Substitutions in a nanobody against an O-methyltransferase

The starting design is a 122-residue nanobody that sits across helices and loops of an O-methyltransferase from the Terrabacteria group.

Target sequence: MDELQGVQRPMHAERVSKCAAEYGFTASCDDLTGSFLRMLAANRRQSTILELGTGVGHSTAWLLDGMDQDSRLYSVEMDEQCSNIAREVLGDDPRLHLFAQDGGEYIEQHKSEQYDVIFADTWPGKFYLVEEVLGMVKPGGLYIIDDLNPQPNWPEDHEDKVSKLVSYLESREDFHLSKLNWSTGLILMTKKS

Starting nanobody: DVQLVESGGGLVQPGGSLRLSCAASGFTSSIIGMGWFRQAPGKEREFIGAIIFDEDPTFYAVSEKGRFTISRDNSKNTLYLQMNSLRPEDTAVYYCAADDFMSFLPGRLDYWGQGTLVTVSS

The two are predicted to dock like this:
Amino acid sequence: MDELQGVQRPMHAERVSKCAAEYGFTASCDDLTGSFLRMLAANRRQSTILELGTGVGHSTAWLLDGMDQDSRLYSVEMDEQCSNIAREVLGDDPRLHLFAQDGGEYIEQHKSEQYDVIFADTWPGKFYLVEEVLGMVKPGGLYIIDDLNPQPNWPEDHEDKVSKLVSYLESREDFHLSKLNWSTGLILMTKKS
Amino acid sequence: DVQLVESGGGLVQPGGSLRLSCAASGFTSSIIGMGWFRQAPGKEREFIGAIIFDEDPTFYAVSEKGRFTISRDNSKNTLYLQMNSLRPEDTAVYYCAADDFMSFLPGRLDYWGQGTLVTVSS
Repeated sequence: MDELQGVQRPMHAERVSKCAAEYGFTASCDDLTGSFLRMLAANRRQSTILELGTGVGHSTAWLLDGMDQDSRLYSVEMDEQCSNIAREVLGDDPRLHLFAQDGGEYIEQHKSEQYDVIFADTWPGKFYLVEEVLGMVKPGGLYIIDDLNPQPNWPEDHEDKVSKLVSYLESREDFHLSKLNWSTGLILMTKKS
Repeated sequence: DVQLVESGGGLVQPGGSLRLSCAASGFTSSIIGMGWFRQAPGKEREFIGAIIFDEDPTFYAVSEKGRFTISRDNSKNTLYLQMNSLRPEDTAVYYCAADDFMSFLPGRLDYWGQGTLVTVSS
């Protein structure tokens, strides 16, 4: 099965790729993960979504395309150049709140807040401060991470780091866990009611 | 065999500066960062800031941003806390910690130094 055949890329994801290329970035968009995130966003109404790691805005564009008008997306990116690219293309969407900020700092400042969906695409909330981020998930809410299957370009010791993360997540009795071989490897966690 | 030894504490006048050091040894692969905490008399231990080794980001508690700087000497495995514009309310025992930092909550951390006392008084 071709997982991308018949899947229409959002117009703004295309614009993000073009804008990133103009700034010398190799356009890289994981459309398998993006299309999955869009489907998850579309399956919820009036939701508050946190994205830790805007990058240049690829996954952000997919999330926005799935969200209804009453949903809000908070997206955090430490690299100011990447954040500025995302803002240039996506910043006119009133549902989007971009933070040019360290993800760990965001978590420490916002750890008492609750989100319907959290996508952790950077180290904070994925490899550290995981406990705090899981506490930021509403009952029935979703925590999502990607890039979990071994890749040839992984840094030394990265496999050990991923293994420890997976073991920690498996130990959480307050969440239902699913592991997917979709794209680069995903884990989905739903907080029990 | 994880060992953390704080030093550099002492008596300092309000408005003064002090630099704390934490010498570290015996880290396992599970330890990904180091941080500074403090405990004022009669209070709970609180987070000041941390460095995550591979990403080298530095995090600070909101109330301490701008006055305190955390840095690391990668050749000596030593963490530093530079404290400026010190106030009497900064009087506390300052602790170094090392952990996998799945949480920054003090009760979740396994490896602590013995602490170094900082007194800010005229």

Structures and effects on binding are all computed, not measured, with each verdict resting on how a predicted interface scores. Numbering is sequential along each chain, not by an antibody scheme.

In the binder's first two binding loops, CDR1 and CDR2, Ile32, Ile52 and Phe59 gather around target Tyr128. CDR3 runs along target Leu129 to Glu132, while framework residues meet target Glu105, Glu108 and Gln109. Each step makes substitutions in the best binder so far, called the template.

Step 1 makes D100T and R108S. Asp100 grazes target Phe127 and Tyr128, and Arg108 forms a salt bridge with target Glu131. The variant scores far below the template and cannot be placed reliably. Losing the charge pair is a plausible cause.

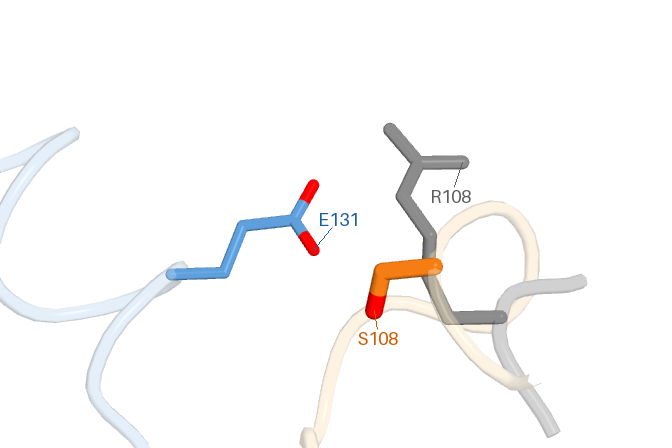
R108S beside target Glu131, with the old side chain gray, the new one orange and the target blue. Dashes in these pictures mark polar contacts in a single prediction; the text goes by what most predictions agree on, which may be fewer bonds.

Step 2 combines I52L, P57A, F101I and F104W. Ile52 touches target Trp123 and Tyr128, and Pro57 brushes target Asp102 and Tyr128. Phe101 shares a backbone hydrogen bond with target Leu129, while Phe104 rests on target Glu108 and Leu129. The calculation strongly disfavors the set. No dependable pose emerges, though tryptophan may be too bulky here.

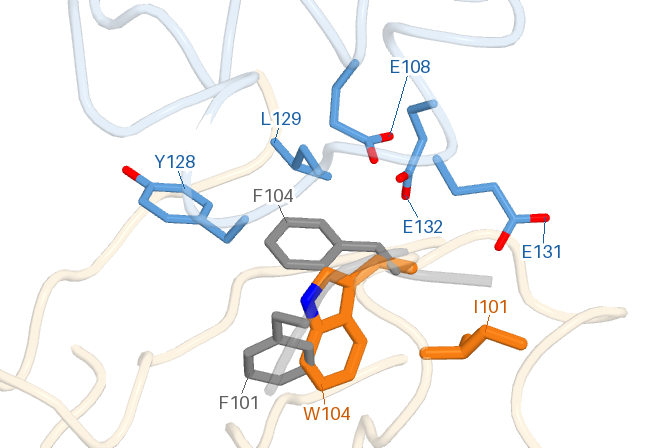
F104W and F101I near target Glu108, Leu129 and Glu132.

Step 3 tries I52T, D54S, F104Y and R108Y. Ile52 and Phe104 supply packing, while Asp54 and Arg108 pair with target Lys161 and Glu131. This design ranks far worse. Its placement is uncertain, possibly because neutral side chains cannot keep those salt bridges.

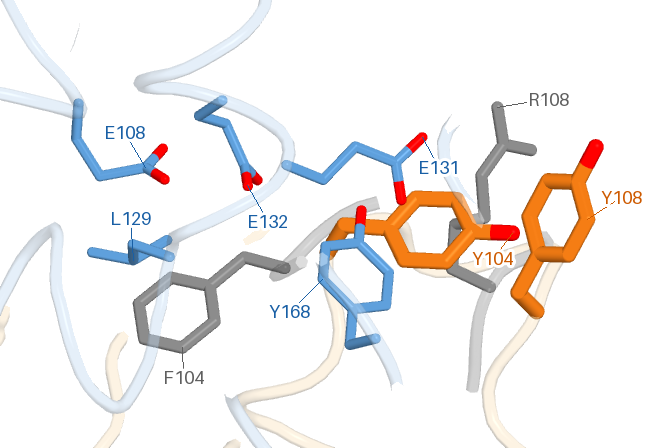
F104Y and R108Y overlaid on the template's pose, near target Leu129, Glu131 and Glu132.

Step 4 introduces P57H and F104H. Pro57 hardly engages, whereas Phe104 both packs and bonds through its backbone to target Glu132. The pair is predicted to be very harmful. Its contacts are unresolved, but polar histidine may suit target Leu129 less well than phenylalanine.

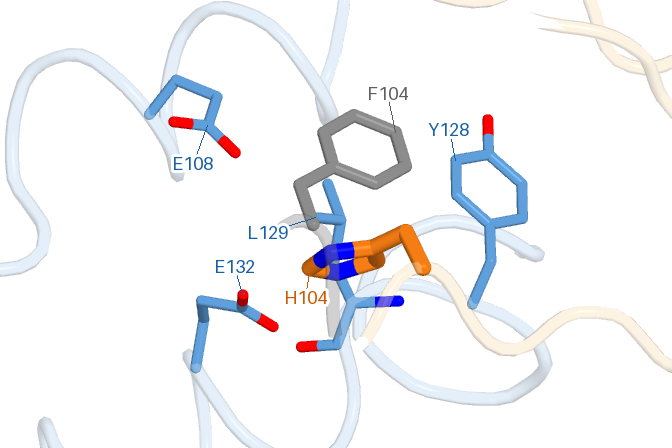
F104H among target Glu108, Tyr128, Leu129 and Glu132.

Step 5 makes M102F and F104S. Met102 lies against target Val130 and Tyr168, its backbone bonded to those of Val130 and Glu131, and Phe104 covers target Leu129. The result is far inferior by the score. Without a trustworthy pose, neither substitution can be singled out.

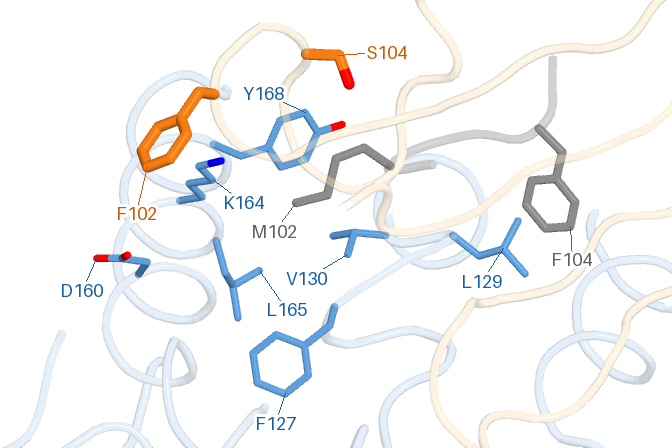
M102F and F104S overlaid on the template's pose, near target Leu129, Val130 and Tyr168.

Step 6 pairs L105I with R108G. Leu105 skims target Glu132, and Arg108 holds target Glu131. The variant scores far below the template and finds no convincing position. As in step 1, the salt bridge is removed, and glycine may also loosen the loop.

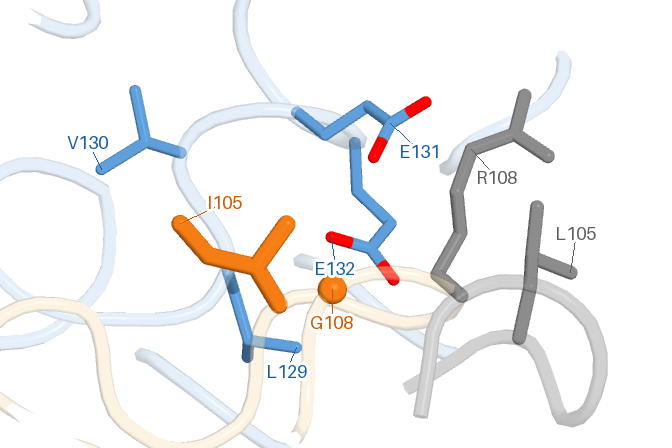
R108G and L105I beside target Leu129 to Glu132.

Step 7 tries E55D and F59L. Glu55 leans on target Trp123, and Phe59 spans target Asp102, Gly104 and Tyr128. The pair is predicted to be harmless but no better, so the template stays. Asp55 retains the Trp123 contact and hydrogen-bonds to target Tyr128, while Leu59 reaches only target Gly104. The new bond may offset the lost packing.

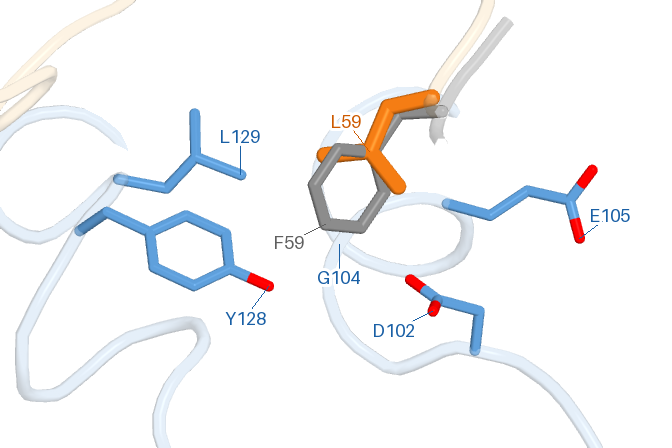
F59L near target Asp102, Gly104 and Tyr128.

Step 8 combines I52A, F59D, F101H and M102G. Ile52 and Phe59 flank target Tyr128, while Phe101 and Met102 bond to the target backbone from Leu129 to Glu131. The design ranks far worse, with no settled pose. Stripping away so much hydrophobic surface is the likely reason.

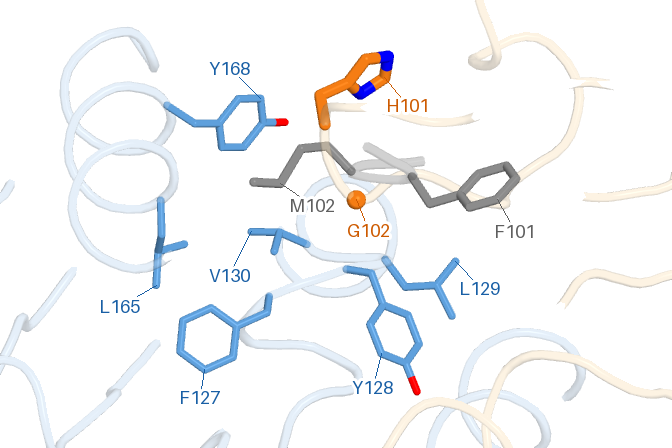
M102G and F101H overlaid on the template's pose, near target Leu129, Val130 and Tyr168.

Step 9 makes P57T and R108K. Pro57 lightly touches target Asp102 and Tyr128, and Arg108 pairs with target Glu131. The calculation favors this variant, which becomes the template. Thr57 packs against target Met78, and Lys108 preserves the salt bridge. Binder Phe59 gains contact with target Leu129, while Phe104 leaves target Glu108. Added packing with the charge conserved may explain the gain, though neither substitution is tested alone.

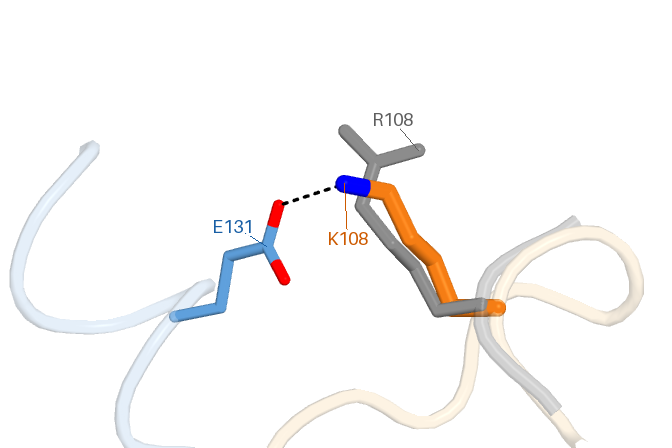
R108K beside target Glu131.

Step 10 introduces I52F and F104G. Ile52 sits against target Trp123 and Tyr128, and Phe104 against target Leu129. The variant is far inferior by the score and has no reliable placement. Phenylalanine might crowd the target's rings, or glycine might make CDR3 too flexible.

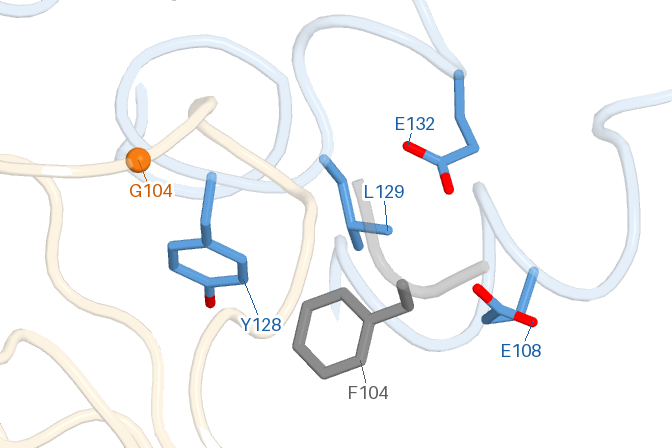
F104G overlaid on the template's pose, near target Leu129 and Glu132.

Step 11 pairs F104R with K108Y, replacing residues that touch target Leu129 and Glu131, respectively. The change is predicted to be very harmful. The pose is unresolved, but a positive charge at binder position 104 apparently cannot make up for what is removed.

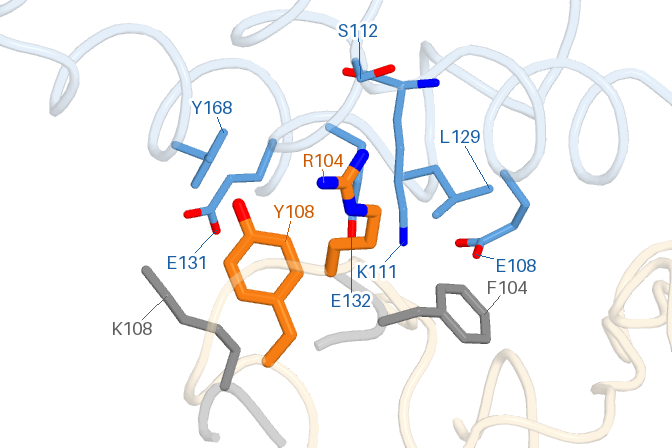
F104R and K108Y overlaid on the template's pose, near target Lys111, Leu129 and Glu131.

Step 12 tries S29Q, I32V, M102Y and S103K. Ser29 has no consistent partner, Ile32 touches target Tyr128, Met102 meets target Val130 and Tyr168, and Ser103 hydrogen-bonds to target Glu132. The set ranks far worse, leaving contacts uncertain. Although lysine complements the nearby glutamates in charge, it may be too long to reproduce serine's bond.

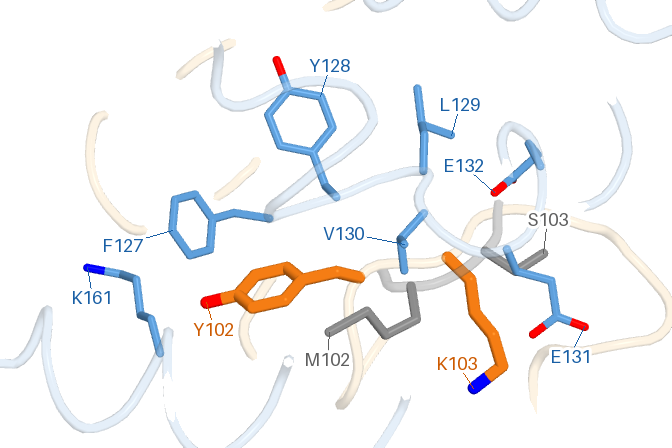
M102Y and S103K near target Val130, Glu131 and Glu132.

Step 13 combines T57V, S103Y, F104L and L105F. Thr57 touches target Met78, Ser103 and the Phe104 backbone bond to target Glu132, and Leu105 grazes it. The variant is strongly disfavored by the calculation and lacks a credible pose. The new rings may crowd this polar patch.

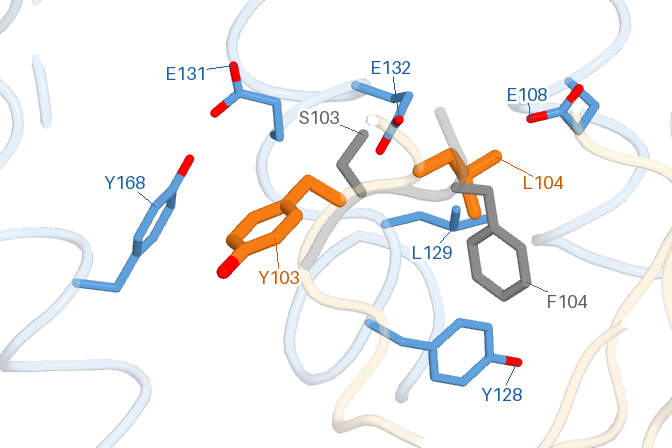
F104L and S103Y near target Leu129, Glu131 and Glu132.

Step 14 makes S30T and F104T. Ser30 contacts target Lys164, and Phe104 rests on target Leu129. The design scores far above the template and replaces it. Thr30 adds contact with target Asp160. Thr104 keeps the backbone bond to target Glu132, and its hydroxyl bonds to target Lys111 and Glu132. Meanwhile, binder Asp54 loses its salt bridge, and Glu55 releases target Trp123 and Tyr128.

The new hydrogen bonds probably help, yet serine also offers a hydroxyl and fares poorly in step 5. Threonine's branched shape may matter, or the difference may lie in the accompanying substitutions and the template.

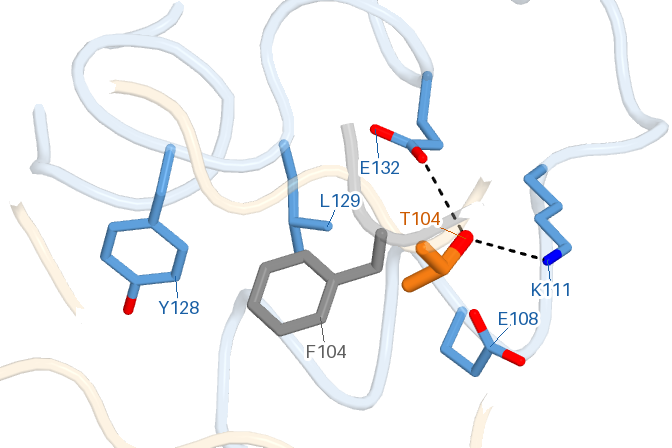
F104T among target Lys111, Leu129 and Glu132.

Step 15 introduces F53L, E55L, F101L and M102F. In this template, Phe53 and Glu55 have no stable partners. Phe101 bonds to the target Leu129 backbone and packs against target Val130, Lys164, Leu165 and Tyr168, while Met102 only brushes target Tyr128 and Leu129. The set is predicted to be helpful and is carried forward.

Leu55 now lies on target Trp123 and Tyr128, and Leu101 nestles among target Phe127, Val130, Leu165 and Tyr168. Phe102 takes over the backbone bond, and Leu53 remains unengaged. Binder Asp54 and Thr57 regain target Lys161 and Met78, respectively. Better hydrophobic fit is a reasonable explanation for the group as a whole.

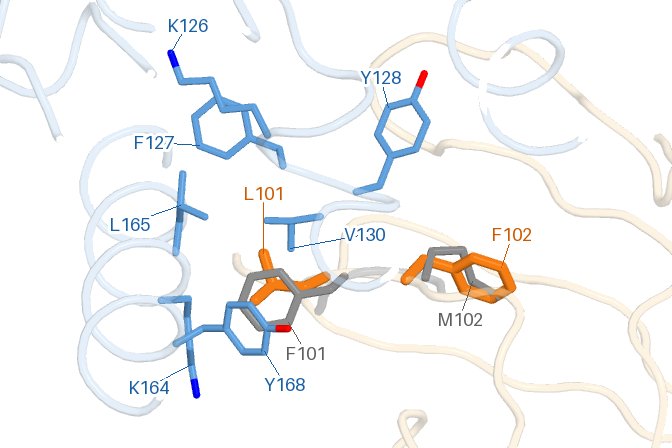
F101L and M102F near target Phe127, Val130, Leu165 and Tyr168.

Step 16 pairs S29L with F102Y. Ser29 now touches target Asp157 and hydrogen-bonds with target Asp160 and Lys161, while the Phe102 backbone binds target Leu129. The variant ranks far worse and cannot be positioned with confidence. Losing serine's hydroxyl may be costly, although tyrosine could also contribute.

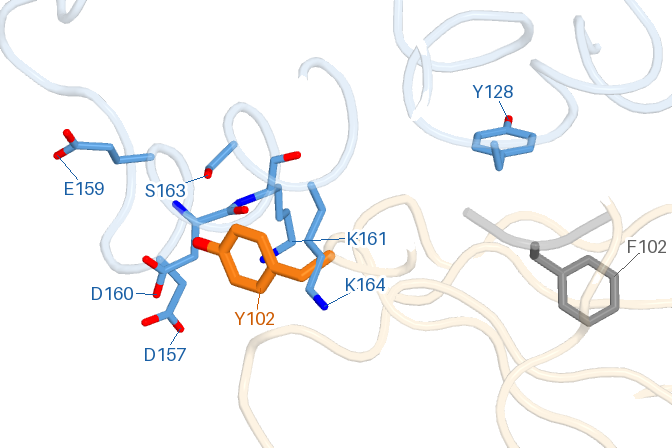
F102Y overlaid on the template's pose, with target Tyr128, Asp160 and Lys161.

Step 17 makes I32H and L105W. Ile32 is surrounded by target Trp123, Phe127, Tyr128 and Lys161, while Leu105 skims target Glu131 and Glu132. The calculation strongly disfavors the pair and yields no firm pose. Histidine may fit the largely hydrophobic pocket poorly, and tryptophan may lack room.

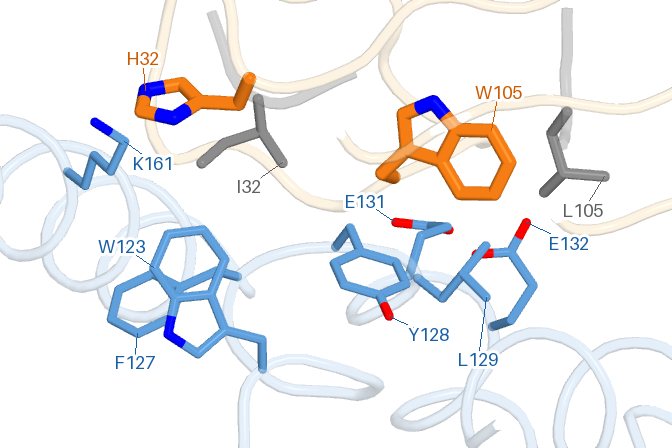
I32H and L105W overlaid on the template's pose, near target Trp123, Phe127, Tyr128 and Glu132.

The best design is the template from step 15, which scores far above the start and has a confidently predicted interface. It carries S30T, F53L, E55L, P57T, F101L, M102F, F104T and R108K.

Final nanobody: DVQLVESGGGLVQPGGSLRLSCAASGFTSTIIGMGWFRQAPGKEREFIGAIILDLDTTFYAVSEKGRFTISRDNSKNTLYLQMNSLRPEDTAVYYCAADDLFSTLPGKLDYWGQGTLVTVSS

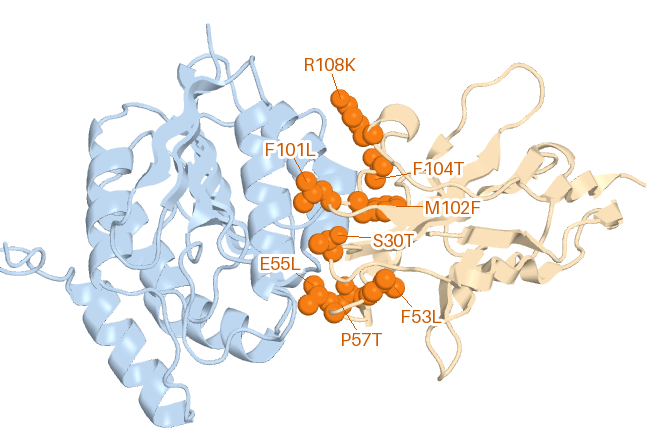
The final complex, with the target pale blue, the binder pale orange and the substituted side chains as orange spheres.

For this target, the predictions favor a hydrophobic center. Binder Ile32, Ile52, Leu55 and Phe59 cover the patch around target Trp123 and Tyr128, Leu101 meets target Val130, Leu165 and Tyr168, and the Phe102 backbone pairs with target Leu129.

Around that center, they favor small hydroxyl side chains: binder Ser29 and Thr30 by target Asp160, Thr57 by target Met78, and Ser103 and Thr104 by target Glu132. Complementary charges complete the modelled interface, with binder Asp54, Asp100 and Lys108 facing target Lys161, Lys164 and Glu131, respectively.

The predictions argue against removing the positive charge at binder position 108, putting large side chains at 103 to 105 in place of those retained, or making the hydrophobic center polar. Because every step combines substitutions, these preferences for individual positions remain inferences.